# Mutational analysis of a minibinder against glucose-1-phosphate thymidylyltransferase

The target is glucose-1-phosphate thymidylyltransferase from Actinomycetes.

Target sequence: MTSTDFVGLVPAAGRGTRLSPLRYPKELLPIVYEPAEGGARLRPVAEYALESLARAGVGSAILVVAPWKLEVIGYLGDGRHLGVDVAYLFQEEARGLACALDLARGWTRGRHVVFAMPDTIFTPSDALTRLRGVYEETGADLALAVFPTRDAHRLGPVVTRGDRVRRVFDKPADPPVMNTWGAAIWTDAFADLLHEGLRETTGDSGDAGTTGTAGTAGTTAGEPVLGHYFDLAVRRGLRVHAVEFPDGSFQDVGTPLGVRRSVEGPSLLAVGP

Starting minibinder: MSIRELREIWERIRESAMENFTLEDRRDFLRGIMEVFKRFLRANYGDDPEAKELIRKMEDDFRSL

This is the structural model for those sequences.
Amino acid sequence: MTSTDFVGLVPAAGRGTRLSPLRYPKELLPIVYEPAEGGARLRPVAEYALESLARAGVGSAILVVAPWKLEVIGYLGDGRHLGVDVAYLFQEEARGLACALDLARGWTRGRHVVFAMPDTIFTPSDALTRLRGVYEETGADLALAVFPTRDAHRLGPVVTRGDRVRRVFDKPADPPVMNTWGAAIWTDAFADLLHEGLRETTGDSGDAGTTGTAGTAGTTAGEPVLGHYFDLAVRRGLRVHAVEFPDGSFQDVGTPLGVRRSVEGPSLLAVGP
Amino acid sequence: MSIRELREIWERIRESAMENFTLEDRRDFLRGIMEVFKRFLRANYGDDPEAKELIRKMEDDFRSL
Repeated sequence: MTSTDFVGLVPAAGRGTRLSPLRYPKELLPIVYEPAEGGARLRPVAEYALESLARAGVGSAILVVAPWKLEVIGYLGDGRHLGVDVAYLFQEEARGLACALDLARGWTRGRHVVFAMPDTIFTPSDALTRLRGVYEETGADLALAVFPTRDAHRLGPVVTRGDRVRRVFDKPADPPVMNTWGAAIWTDAFADLLHEGLRETTGDSGDAGTTGTAGTAGTTAGEPVLGHYFDLAVRRGLRVHAVEFPDGSFQDVGTPLGVRRSVEGPSLLAVGP
Repeated sequence: MSIRELREIWERIRESAMENFTLEDRRDFLRGIMEVFKRFLRANYGDDPEAKELIRKMEDDFRSL
């Protein structure tokens, strides 16, 4: 595997209900504090994701953006200042993470996808580098970076046996484990599974002319949930691995509380090591 | 990032938070933003009167939530 065989995929098209009343692009919130010569830099959250991809040797990334995210394009530009060549795909309507990722399928075919969220900060800062190493070593179809959290009921807990994933949950009221996935790498096998799973969930299998609503029971209203497709991958027999970072941290700065917590304590967000 | 740019960002996000967030959410969000902005201003601008004024304004805005 070479760096040209990997492509980053960063979904930045969501309105998200967690900060959706905010009319400032959450991806550009300038809350990453980085000490520098003669002072400090204050960086947008989205730069962390792109920098993490670059650190993992990923030379190009696709950002999925929507019309209300044009400021993100203006700020990030071609990405070269962060060490990543950036391309943009437009998604006209927010339909959740799963649909945003599926939009890119034709552009990522034949490559390994490194998925990172633009509103998440995690430690260690080389987590994507380590995830890539294990992904390549195991030949996984899907590898999840897994972090400890106290807020698993709001996130995506991952149950494992050894280094293999057994279950992935989404916002369970009573989490079986206090962790969450925070990033992932996958092959076309998972990308195809996601695509077909989305067609089945939406009734795109050719069930036109009926009520068509019977297949949507038990899903999030109107938006498919990405974690359910990680879980589906296990059920369909894909090789799904977890790379756990038990001494790491995961900070979701897509919520008001997450923003407060990201700046409490010693003052640095995960800018190093 | 200039003091003027940071003031404009603060005003934009403060106005939106006041209009759309619950009191608890706006306190959490704006406290986080204010603390990182204050640290940046102190590190980069020291005793600059405009930086001190912005810090005071953010503190006053927060106190008024």

All structures and effects on binding described here are computational predictions, not measurements.

## I13L and F40Y

Predicted affinity increases with I13L and F40Y, and this variant becomes the template. Binder Ile13 touches only target Tyr24, whereas leucine also reaches Leu22 and Leu29. Binder Tyr40 keeps the phenylalanine's contacts with target Ala40, Arg41 and Leu42 and adds Tyr33. Both mutations broaden the packing, so either may contribute.

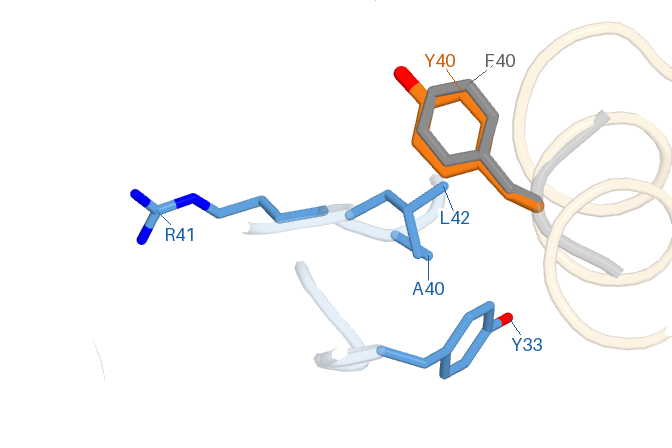
F40Y beside target Tyr33, Ala40, Arg41 and Leu42, with the old side chain gray, the new one orange and target residues blue. Throughout, dashed lines are the polar contacts of just the one model drawn; some don't hold up in repeat predictions, and the text doesn't count them.

## F29D and Y40N

The F29D, Y40N variant is predicted to bind far worse. Binder Phe29 lies against target Leu19, Leu22, Leu29, Pro256 and Val259, of which aspartate retains only Leu19 and Pro256. Binder Asn40 loses target Ala40 and Arg41. Removing both rings and placing a charge in a hydrophobic patch probably explains the drop.

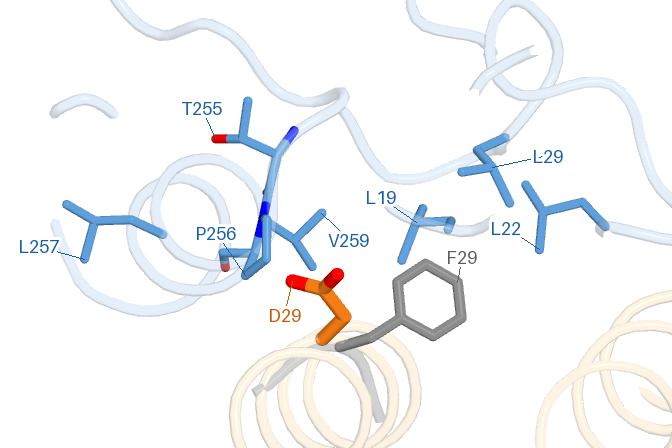
F29D with target Leu19, Leu22, Leu29, Pro256 and Val259.

## N20V and R31Y

N20V with R31Y is predicted to be advantageous and gives the new template. Binder Arg31 sits close to the like charge of target Arg260; tyrosine packs against Arg260 and Val263 without that repulsion, a plausible source of the gain. Binder Val20 still touches target Pro21 but cannot make the asparagine's hydrogen bond to its backbone.

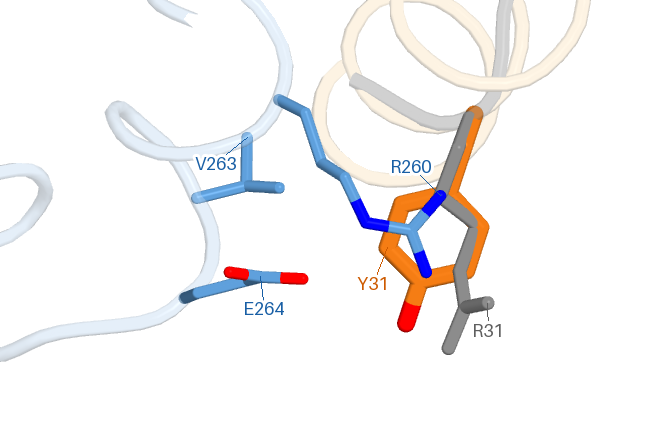
R31Y with target Arg260, Val263 and Glu264.

## R27K, I33M and V36I

Together, R27K, I33M and V36I leave predicted affinity essentially unchanged, and the template is retained. Binder Met33 extends from target Val259 to Leu29, Pro30 and Ile31, while binder Ile36 trades target Tyr33 for Leu42 and Val263. Either residue at position 27 only grazes target Arg260. Contacts lost by binder Met1 and Asn44 may offset the added packing.

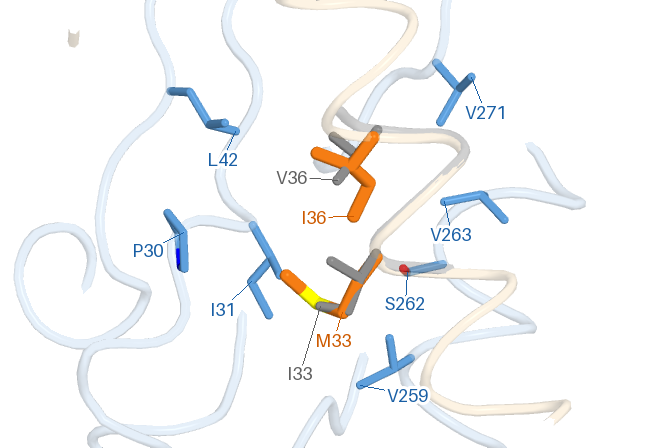
V36I and I33M with target Pro30, Ile31, Leu42, Val259 and Val263.

## S16Q, F21Y and F29L

The combination of S16Q, F21Y and F29L ranks level with the template and is not adopted. Binder Gln16 adds a hydrogen bond to the backbone of target Tyr24, although binder Arg12 loses its bond to Arg23. Binder Tyr21 exchanges target Leu19 for Pro21. Leucine at position 29 keeps target Leu22, Pro256 and Val259, suggesting that hydrophobicity matters more here than an aromatic ring.

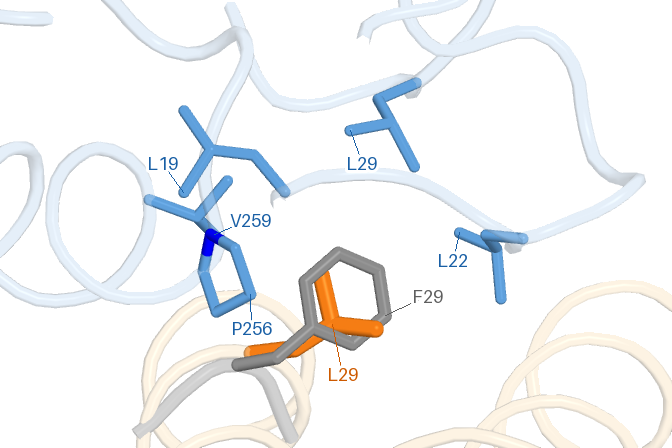
F29L with target Leu19, Leu22, Leu29, Pro256 and Val259.

## R12W, Y31R and E35I

Predicted affinity decreases sharply with R12W, Y31R and E35I. Tryptophan at binder position 12 still packs against target Tyr24 but forfeits the salt bridge to Glu71 and the hydrogen bond to the Arg23 backbone. Binder Arg31 pairs with target Glu264 but restores the like charge near Arg260, and binder Ile35 touches target Val263 and Glu264. The lost polar bonds and renewed repulsion are both plausible causes.

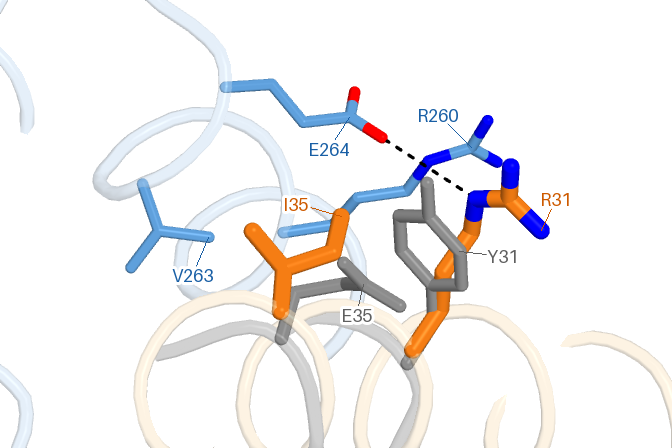
Y31R and E35I with target Arg260, Val263 and Glu264.

## I33M and V36I

Without R27K, the I33M and V36I pair is again predicted to be neutral and is set aside. Binder Met33 gains target Leu29 and Pro30, and binder Ile36 again swaps target Tyr33 for Leu42 and Val263. The same peripheral contacts of binder Met1 and Asn44 disappear, so wider packing need not mean a better interface.

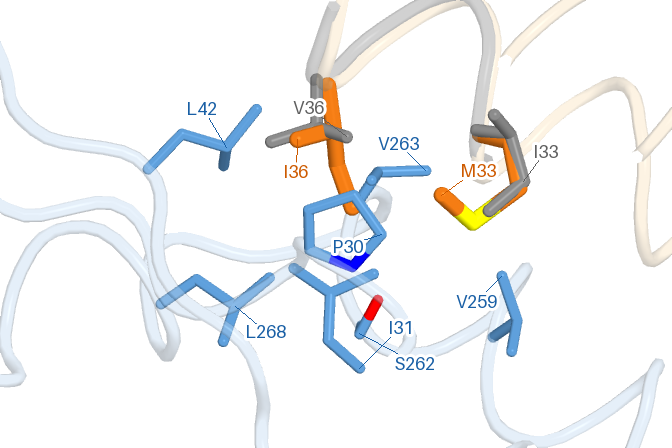
V36I and I33M with target Pro30, Ile31, Leu42, Val259 and Val263.

## F37L and N44W

The variant carrying F37L and N44W ranks lower. Binder Phe37 packs against target Pro30 and Leu42, whereas leucine merely brushes Leu42. Binder Trp44 adds target Gly38 and keeps the hydrogen bond to the Ala40 backbone, but binder Met1 and Ile9 lose contacts. The cost cannot be assigned to either mutation alone.

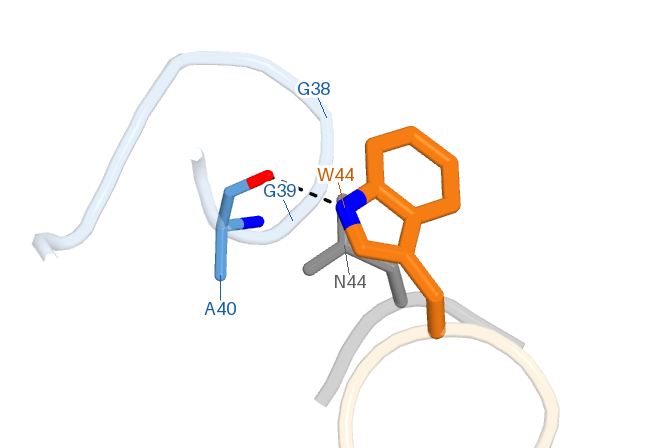
N44W with target Gly38, Gly39 and Ala40.

## R27I, F37T and F62Y

With R27I, F37T and F62Y, the design is predicted to bind better, and it becomes the template. Direct contacts do not explain this: binder Thr37 has no persistent contact, and binder Ile27 and Tyr62 only graze target Arg260. The benefit may be indirect, as binder Val36 gains target Leu42 and Val263 and binder Arg39 forms a hydrogen bond to the Val263 backbone. The ring at position 37 appears dispensable, which casts suspicion on N44W in the preceding variant.

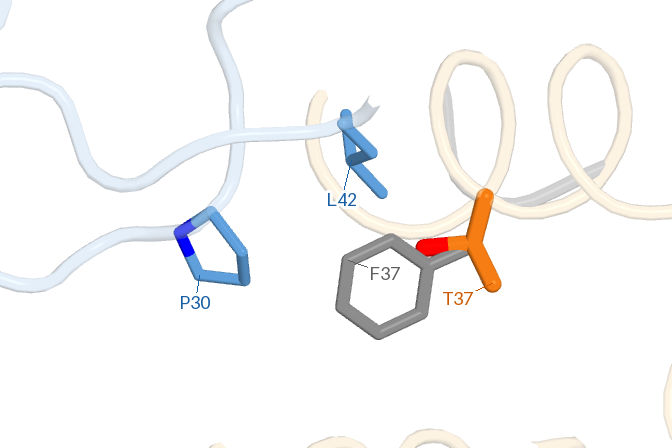
F37T with target Pro30 and Leu42.

## L6Y, R12H and L13V

Combining L6Y, R12H and L13V is predicted to be damaging. Binder Tyr6 gains packing against target Pro30 and Leu42, but the shorter binder Val13 no longer reaches target Leu29. Like tryptophan, histidine at position 12 keeps target Tyr24 and loses the bonds to Glu71 and Arg23. This recurrence suggests that arginine's length and charge matter.

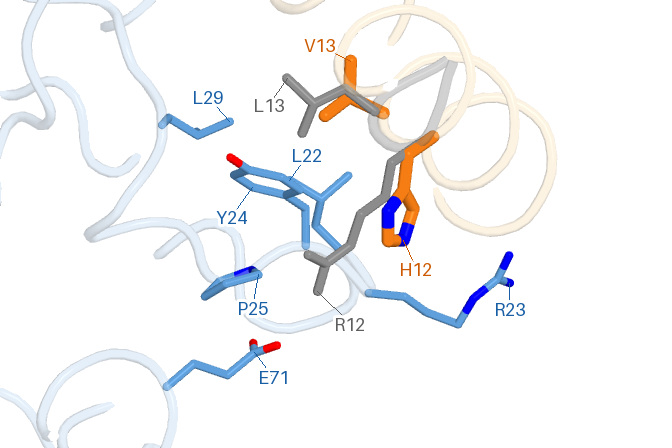
R12H and L13V with target Leu22, Arg23, Tyr24, Leu29 and Glu71.

## E15S, V36I and N44T

E15S, V36I and N44T are predicted to be tolerated, without displacing the template. Binder Glu15 has only a marginal contact with target Arg23 to lose, and binder Ile36 touches the same residues as valine. Binder Thr44 leaves target Gly39 but preserves the hydrogen bond to the Ala40 backbone.

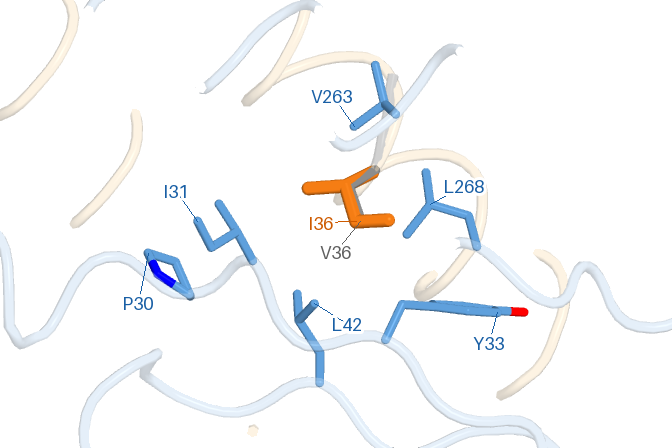
V36I with target Ile31, Tyr33, Leu42 and Val263.

## I9M and N44F

A large decrease in predicted affinity follows I9M and N44F. Binder Met9 preserves the packing against target Tyr24 and Pro30. Binder Phe44, however, loses the hydrogen bond and scarcely touches target Ala40, and both it and binder Ala43 leave target Gly39. Since tryptophan at position 44 also accompanies a decrease despite keeping that bond, a bulky ring may suit this site poorly.

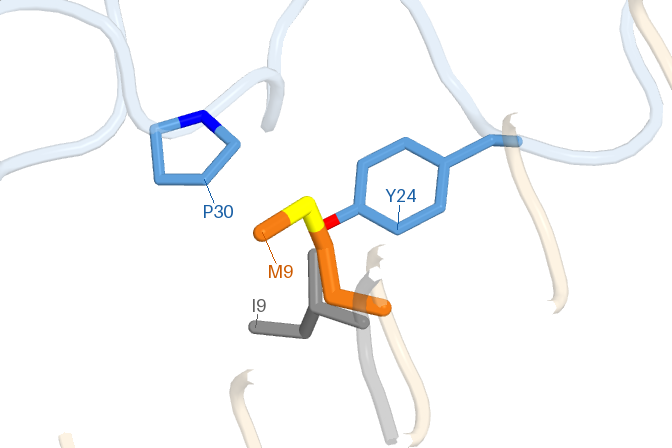
I9M with target Tyr24 and Pro30.

## F21M and N44T

Predicted binding holds steady with F21M and N44T, so the template stands. Binder Met21 keeps target Leu19 and Pro256 but loses Leu22, which binder Ser16 now touches. Binder Thr44 again maintains the bond to target Ala40, consistent with a small polar side chain being sufficient.

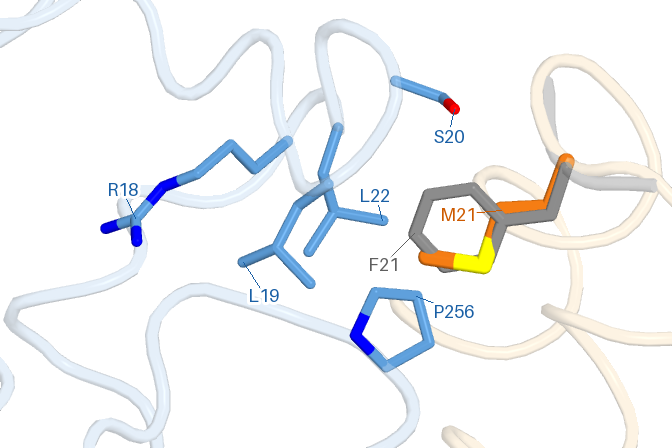
F21M with target Leu19, Leu22 and Pro256.

## I33M and N44T

The I33M, N44T variant ranks about the same as the template and is not carried forward. Binder Met33 adds target Leu29 and Pro30, and binder Thr44 keeps its hydrogen bond. Nearby, binder Glu35 gains target Val263 as binder Val36 loses target Leu42, suggesting that packing is largely redistributed.

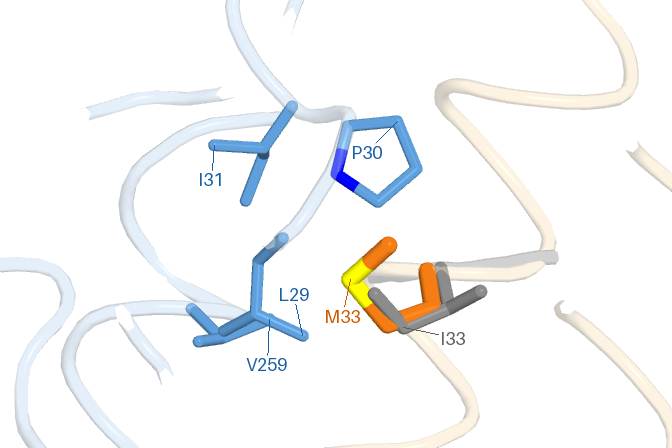
I33M with target Leu29, Pro30, Ile31 and Val259.

## F21M and I33M

Pairing F21M with I33M has little effect on predicted affinity, and neither is kept. Binder Met21 now makes only faint contact with target Leu19, Leu22 and Pro256, while binder Met33 again adds target Leu29 and Pro30. These shifts may cancel, or both may be minor.

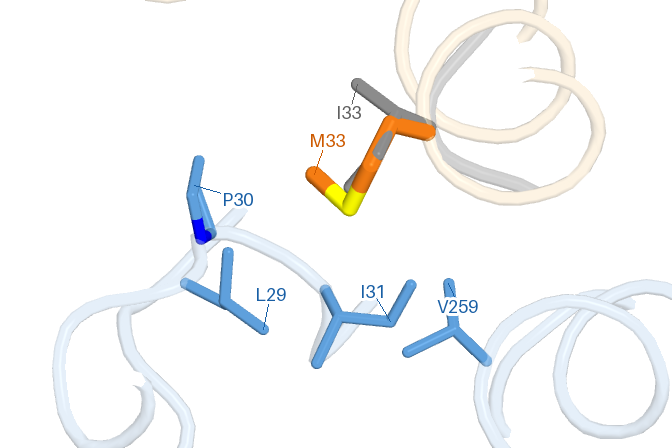
I33M with target Leu29, Pro30, Ile31 and Val259.

## F21M and I27K

F21M and I27K are predicted to be tolerated but offer no improvement. Here binder Met21 reproduces the phenylalanine's packing against target Leu19, Leu22 and Pro256. Binder Lys27, like isoleucine, stays at the fringe of target Arg260, which may be why restoring a positive charge has no evident cost.

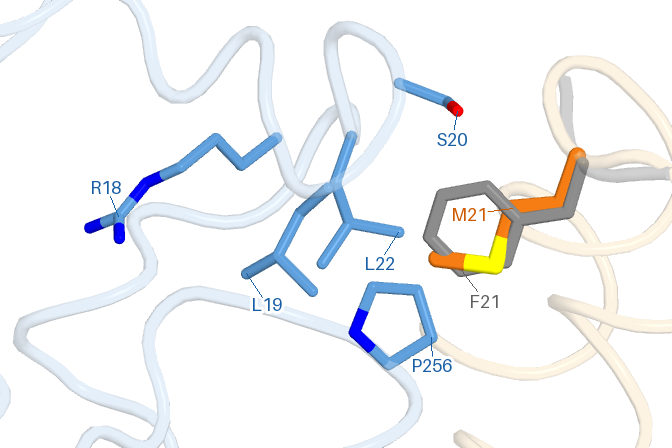
F21M with target Leu19, Leu22 and Pro256.

## I9D and D28M

The I9D, D28M variant ranks far lower. Binder Asp9 loses target Pro30 and brings a charge to a hydrophobic contact with Tyr24. Binder Met28 still packs against target Pro256, Leu257 and Arg260 but cannot form the aspartate's salt bridge to Arg260. Either mismatch could account for the decrease.

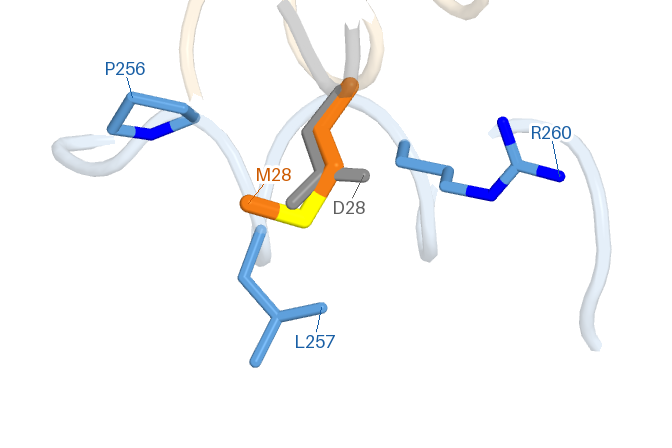
D28M with target Pro256, Leu257 and Arg260.

## Final design and interface preferences

The best design carries I13L, N20V, R27I, R31Y, F37T, F40Y and F62Y. It is predicted to bind far better than the starting design, with a confidently modelled interface.

Final sequence: MSIRELREIWERLRESAMEVFTLEDRIDFLYGIMEVTKRYLRANYGDDPEAKELIRKMEDDYRSL

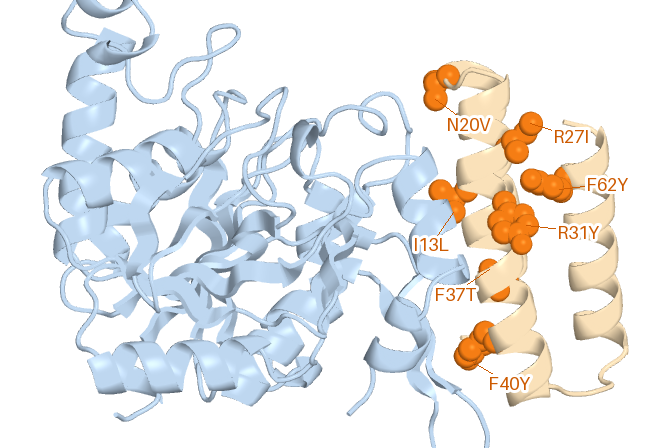
The final complex, with the target pale blue, the binder pale orange and side chains that differ from the start as orange spheres.

Because mutations are tested in groups, preferences at single positions are inferences. The predictions favor a hydrophobic binder face, with Ile9 and Leu13 against target Tyr24, Pro30 and Leu29, and Phe21 and Phe29 against target Leu22 and Pro256. Binder Ile33 and Val36 continue this face over target Val259, Val263 and Leu42, and Tyr40 covers target Tyr33 and Ala40 to Leu42. Similar nonpolar side chains are tolerated at binder positions 21, 29, 33 and 36, without predicted gain.

Around this face, the predictions favor binder Arg12 paired with target Glu71, binder Asp28 and a neutral Tyr31 beside target Arg260, and asparagine or threonine at binder position 44 bonding to the target Ala40 backbone. They disfavor variants that break either of these salt bridges, put aspartate at binder position 9 or 29, shrink position 13 or 40, return arginine to position 31, or place a bulky aromatic at position 44.